# Side-chain swaps in a minibinder against a Streptomyces RICIN domain protein

The target was a RICIN domain-containing protein from an unclassified Streptomyces, possibly a single domain of it. Its binding site was a patch of strands rich in aromatic residues, bordered by loops bearing aspartates.

Target sequence: MSGADVYAYALKNQNTNRCIDDSYGDGLHGVGCNGNAHQKFDFYHQSGDIWALRNQSTGRCIDDSYGDGLHGVGCNGNAHQQWEISYFSDGTSMFRNLSTNRCMDDSYGDGLHAVDCRYNNYQSFYFQ

Starting 64-residue minibinder: MTKKEKEKAKEILAEKLAAMEKAGKKVPSEAQMKLILHAALSAKGLSNISEENMERLIEFLKSQ

Computed backbone of the complex, before any changes:
């Protein structure tokens, strides 16, 4: 892992204003933004607009699969942990999983999860 | 980075954001610019740019 290629950001949801957080106690979830390492992800470039995202506190990668849903798990380089970033002109971005074709989504009703990509505020995140 | 490389980075950034931009005067975030430029430079074998040099490139592009 090269320090020169590592970018570290929290991801704040445009709809809920919550940040993506990973901890061994609570797993990968949306919660009030606090600036702590549980809410910071290292971005590792793969190819094109594809990135892997590793939590600075847990060392786990954001993963989506139909079997386990959106969650944090040991980094393995597989397509389940590869995210295509689409950049929006309002400063937010959408994250699509290369294996499931689903997007990260946060809402108060359903929490942080992966669903069909819909290009809406629920699936739009600010980098912090 | 050379002047030519800086101008190419500007073109790449504008092209990427134009595909997603609607009418308006929105400014891309610094994080978006860094990620876009890193990916584009990687495709040209230039992904070893340091974080400091990336920040300087971003400042140059903001001044245009």
């Amino acid at each position: 892992m090269s320090g020169a290629d590592v970018y570290a950001y929290a991801l704040k949801n445009q709809n809920t204003n919550r940040c993506i957080d990973d901890s061994y106690g609570d797993g990968l979830h949306g919660v009030g933004c606090n600036g702590n390492a549980h809410q910071k992800f290292d971005f590792y470039h793969q190819s094109g607009d594809i990135w892997a995202l590793r939590n600075q506190s847990t060392g786990r990668c954001i993963d989506d699969s139909y079997g386990d849903g959106l969650h944090g798990v040991g980094c393995n380089g597989n397509a389940h942990q590869q995210w295509e970033i689409s950049y929006f002109s309002d400063g937010t971005s959408m994250f699509r999983n290369l294996s499931t074709n689903r997007c990260m989504d946060d809402s108060y009703g359903d929490g942080l999860h992966a669903v069909d990509c819909r290009y809406n505020n629920y699936q739009s995140f600010y980098f912090q | 980075m050379t002047k030519k490389e800086k101008e190419k980075a500007k073109e790449i950034l504008a092209e990427k954001l134009a595909a997603m931009e609607k009418a308006g005067k929105k400014v891309p975030s610094e994080a978006q610019m860094k990620l876009i430029l890193h990916a584009a430079l990687s495709a040209k074998g230039l992904s070893n740019i340091s974080e400091e040099n990336m920040e300087r490139l971003i400042e140059f592009l903001k001044s245009q």

Every structure and binding outcome here was computed rather than measured.

At the start, binder helix 2 lay across target Y7, Y9, F43, H45, W51, Y87 and F127. From helix 1, K16 formed a salt bridge with target D49, and M20 rested on target Y87 and F88. Each step applied one or more swaps to the parent, meaning the best binder up to that point.

Step 1. H38P rendered the binder less potent in the prediction. In helix 2, H38 had hydrogen-bonded to target Y7 and nestled against target Y7, H45 and W51, whereas the proline variant could not be placed reliably. Proline offers neither an aromatic ring nor a backbone NH, so it probably cost both contacts and helix stability. The swap was dropped.

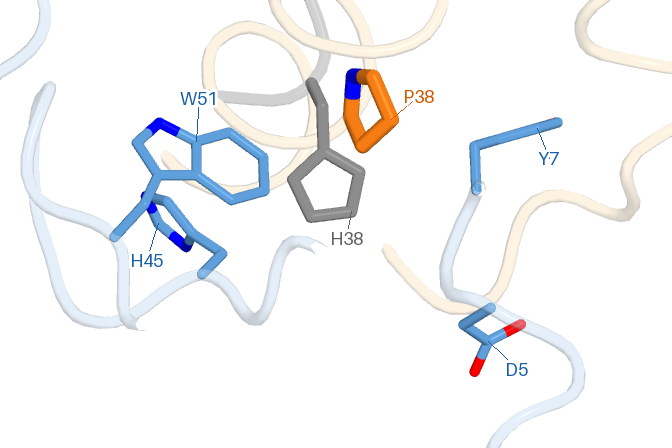
H38P, with the old side chain gray, the new one orange, and target D5, Y7, H45 and W51 blue. Dashes in these pictures mark polar contacts in a single prediction; some don't hold up in repeat predictions, and the text doesn't count them.

Step 2. Per the model, binding after E52D moved neither up nor down appreciably. Neither acid made a lasting target contact from this helix 3 position, and the charge was preserved, which likely explains the indifference. The parent stayed.

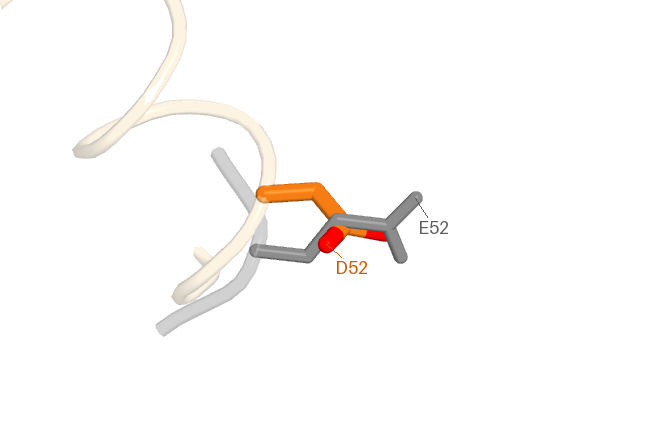
E52D, with no target residue near enough to be drawn.

Step 3. Carrying M54L, the binder was predicted to bind far better than the parent. In helix 3, methionine had only grazed target Y7, while leucine packed against it. The pose shifted, bringing binder P28 onto target S89, binder E51 onto target Y7, and binder S42 into a hydrogen bond with target H45. The branched, less flexible leucine may have seated the binder better around the tyrosine ring. M54L was carried forward.

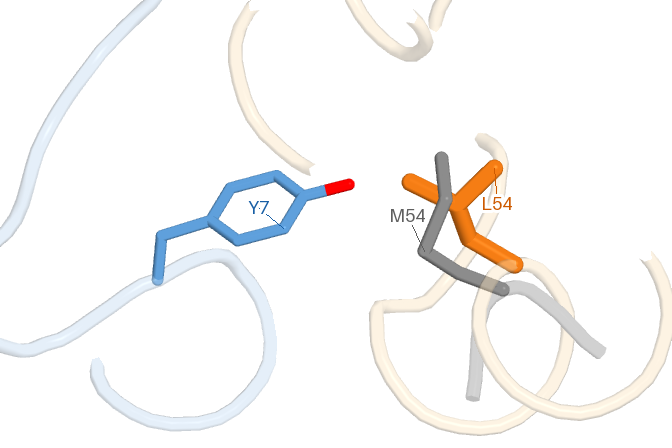
M54L beside target Y7.

Step 4. With E51P, the binder formed a stronger modelled interaction than the parent did. Glutamate at this helix 3 position had touched only target Y7, but proline lay against target D5, V6 and Y7. Its compact ring plausibly fitted that loop, and removing a negative charge near target D5 may also have helped. This variant became the parent.

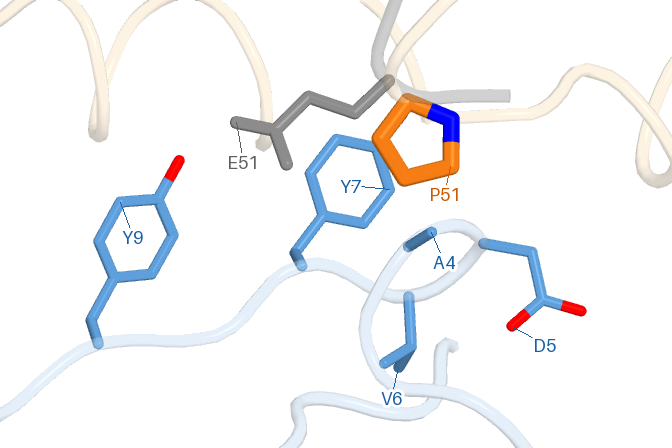
E51P with target A4, D5, V6, Y7 and Y9.

Step 5. The takeaway for A31R+H38F+L54N was that predicted binding deteriorated sharply. No dependable pose emerged. Arginine put bulk and charge where binder A31 had met target Y9 and F127, phenylalanine could not reproduce the hydrogen bond from binder H38 to target Y7, and asparagine replaced the leucine on that tyrosine with a polar group. Any of these could have been responsible, and none was kept.

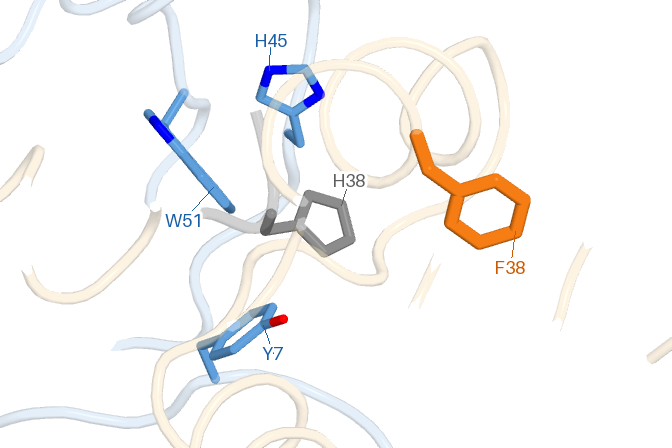
H38F laid onto the parent's pose, with target Y7, H45 and W51.

Step 6. Set against the parent, the K26Q+P51K+L54F variant was computed to bind far more weakly. Binder Q26, in a loop, sat more closely on target S89 than lysine had. However, binder K51 kept only target Y7 of proline's partners, and F54 left that ring and merely brushed target D5. The pose shifted, separating binder P28 from target S89 and G91. Poorer helix 3 packing was a plausible cause, although the swaps were not tested separately. The parent was retained.

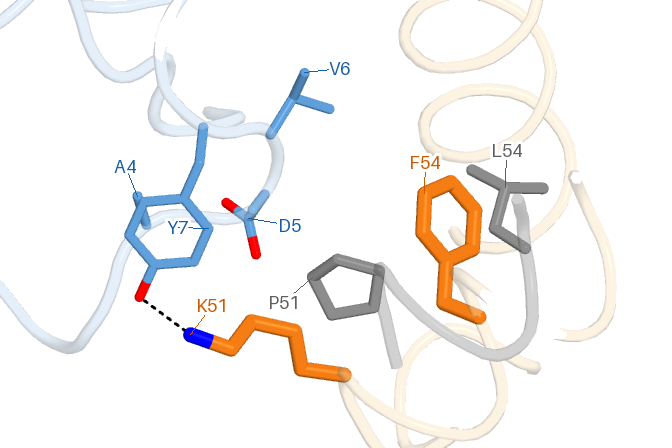
P51K and L54F near target A4, D5, V6 and Y7, with the old binder laid onto the new pose.

Step 7. K34R left the binder with far lower predicted potency. The helix 2 lysine had lain against target Y7, while arginine instead touched target V6 and hydrogen-bonded to target Y9. In the altered pose, binder L35 lost target Y7, and binder P28 lost target S89 and G91. Despite the unchanged charge, the larger guanidinium group seems to have favored a poorer overall fit. Lysine stayed.

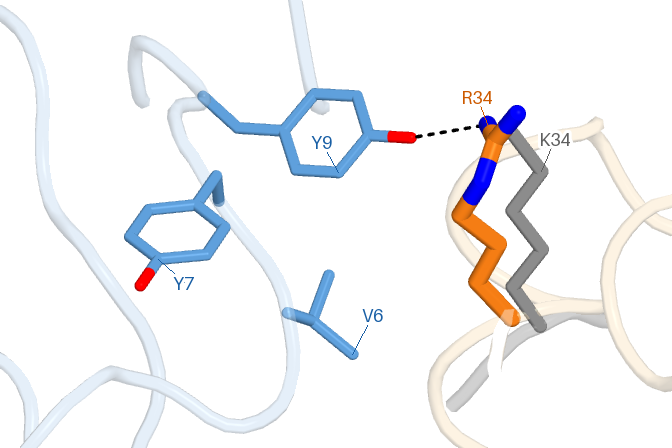
K34R with target V6, Y7 and Y9.

Step 8. After A23S+A31K+P51E, modelled binding moved steeply downward. Binder position 23, in helix 1, had no lasting target contact either way. Binder K31 kept alanine's partners, target Y9 and F127, and added target Q128, while binder E51 gave up target D5 and V6. The pose moved, and binder P28 and K34 lost their packing. Undoing step 4 probably contributed, but its share could not be isolated. The set was discarded.

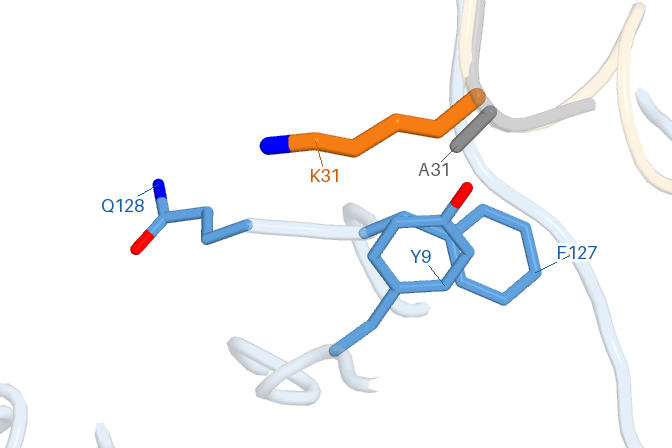
A31K with target Y9, F127 and Q128.

Step 9. Carrying Q32A, the binder was expected to bind much like the parent. The helix 2 glutamine had hydrogen-bonded to target S93 and the backbone of target F88 and T92, besides touching target Y87, G91 and F127. Alanine kept only the aromatic contacts. Elsewhere, binder L35 lost target Y87, and binder E52 gained a backbone hydrogen bond to target D5 while bringing their like charges close. Glutamine's hydrogen bonds may have done little more than repay the cost of shedding water. The swap was not adopted at this step.

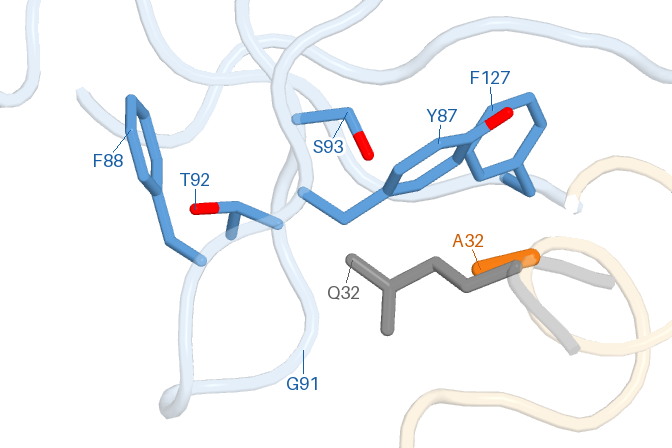
Q32A with target Y87, F88, G91, T92, S93 and F127.

Step 10. With P28N+Q32A+S42A, the binder's computed interaction was stronger than the parent's. Loop residue P28 had rested on target S89 and G91, whereas asparagine made a backbone-to-backbone hydrogen bond with target S89, and binder S29 settled on target G91. Binder A32 again met target Y87 and F127, and A42, in helix 2, lost serine's hydrogen bond to target H45. Since Q32A alone had been neutral, the loop's new backbone pairing was a plausible source of the gain, though neither P28N nor S42A was tried alone. All three were carried forward.

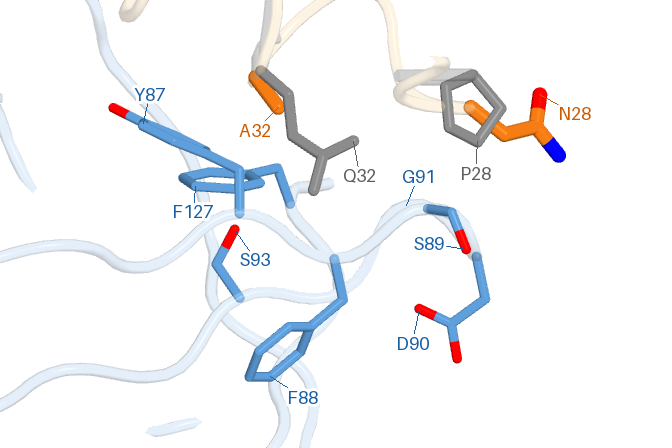
Q32A and P28N with target Y87, F88, S89, D90, G91, S93 and F127.

Step 11. For P51Q, the takeaway was that predicted binding held about steady. Glutamine still packed against target D5 and Y7, and it hydrogen-bonded to target D5 and the backbone of target V6, while binder K34 lost target Y7. The polar contacts apparently offset the lost packing without adding more. Proline was kept.

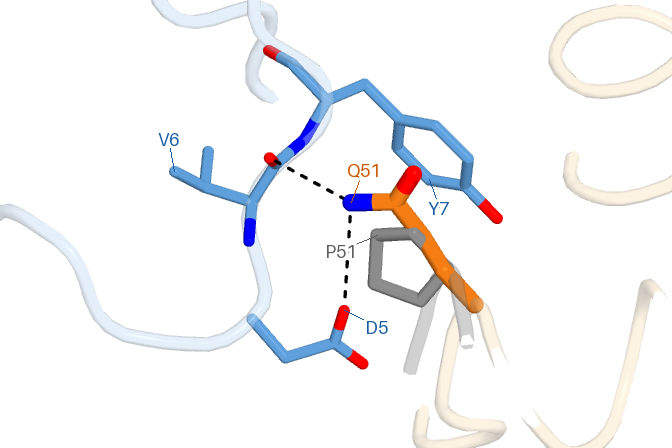
P51Q with target D5, V6 and Y7.

Step 12. Compared with the parent, the L35S variant bound far more weakly in the model. From the middle of helix 2, leucine had filled a pocket lined by target Y7, F43, W51, Y87 and F127. Serine gave no trustworthy placement, presumably because a small polar group left that hydrophobic hollow empty. The parent stood.

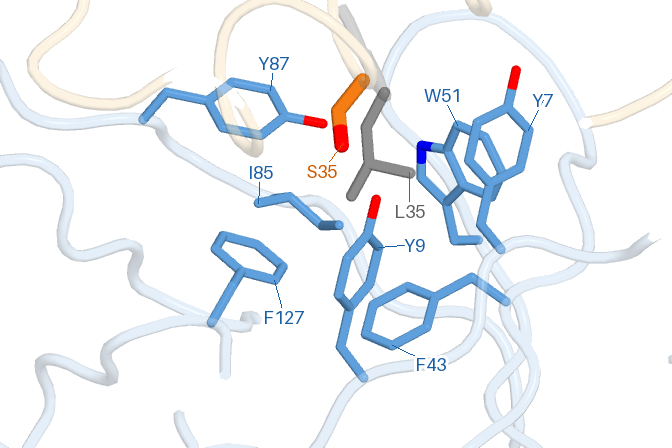
L35S laid onto the parent's pose, among target Y7, Y9, F43, W51, I85, Y87 and F127.

Step 13. I36V+A42G+E52L rendered the binder far less potent, as predicted by the model. Binder I36 had leaned on target Y87, binder A42 had skimmed target H45, and binder E52 had sat near the like charge of target D5. The variant's pose was uncertain, so its contacts could not explain the loss. Valine and glycine both favor helices less than the residues they replaced and may have loosened helix 2. None was retained.

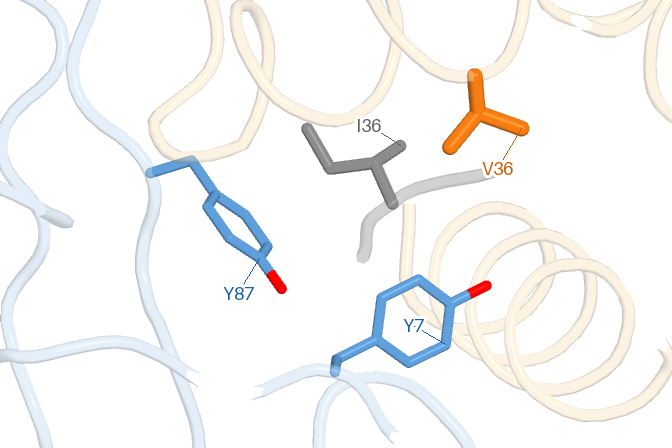
I36V laid onto the parent's pose, with target Y7 and Y87.

Step 14. Per the model, binding after L35Y fell far below the parent's. Leucine's seat among the target aromatics gave way to an unreliable pose. Tyrosine was probably too large for the pocket, with a hydroxyl that would be hard to bury. Together with step 12, this suggested a need for both the size and the nonpolar character of leucine, which stayed.

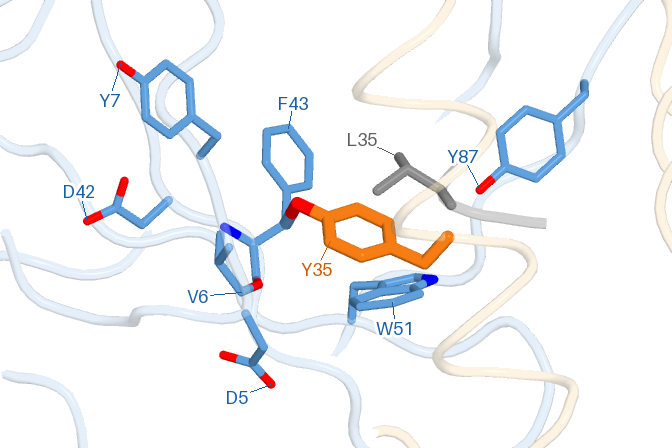
L35Y with target D5, V6, Y7, D42, F43, W51 and Y87.

Step 15. Carrying K26E+L35P+L54Y, the binder was predicted to bind far worse than the parent. No convincing complex formed. Binder K26 had only grazed target S89, but the other swaps replaced both leucines on target Y7. Proline inside helix 2, at the pocket-filling position, was the likeliest cause, though it was not isolated. The swaps were dropped.

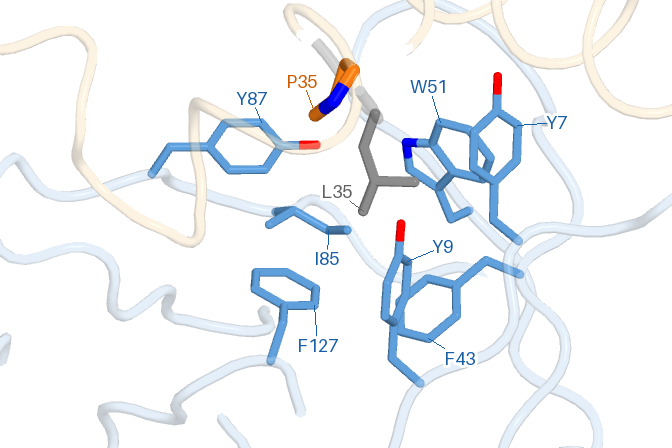
L35P laid onto the parent's pose, among target Y7, Y9, F43, W51, I85, Y87 and F127.

Step 16. With A32L, the modelled interaction was far weaker than the parent's. Alanine had fitted against target Y87 and F127, while the leucine variant had no well-defined placement. Glutamine had been tolerated here, so size alone was an unlikely explanation. Leucine's branching may have crowded the rings, where glutamine could extend toward polar partners. Alanine stayed.

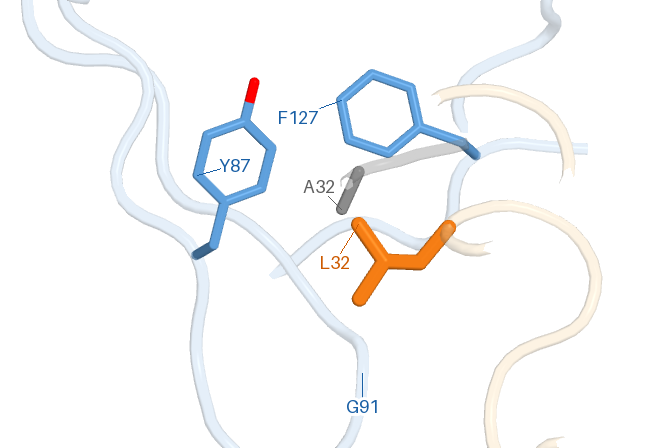
A32L with target Y87, G91 and F127.

The best design came from step 10. It carried P28N+Q32A+S42A+E51P+M54L and was predicted to bind far better than the start.

Final sequence: MTKKEKEKAKEILAEKLAAMEKAGKKVNSEAAMKLILHAALAAKGLSNISPENLERLIEFLKSQ

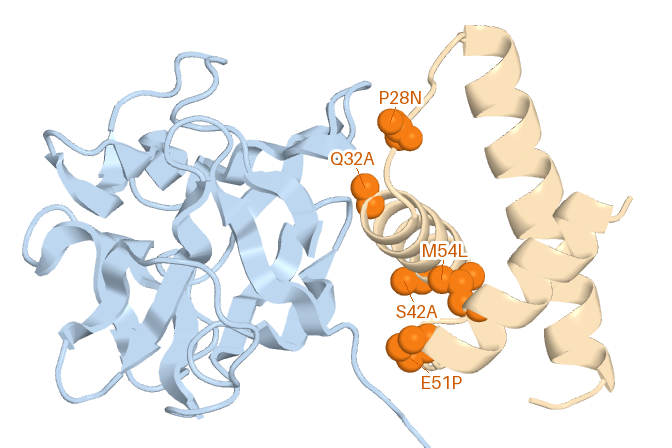
The final complex, with the target pale blue, the binder pale orange, and side chains that differ from the start as orange spheres.

The predictions favored close packing on the target's aromatic patch. On helix 2, that meant leucine at 35 in the pocket, histidine at 38 against target Y7, H45 and W51, and lysine rather than arginine at 34. Alanine or glutamine suited binder position 32, while A31 and I36 supplied further packing but were never varied alone. On helix 3, the predictions favored leucine at 54 on target Y7, and proline or glutamine rather than glutamate at 51 beside target D5. A backbone hydrogen bond from binder N28 to target S89 may also have helped. Choices to avoid were proline within helix 2, a small polar or bulky aromatic residue at 35, and leucine at 32.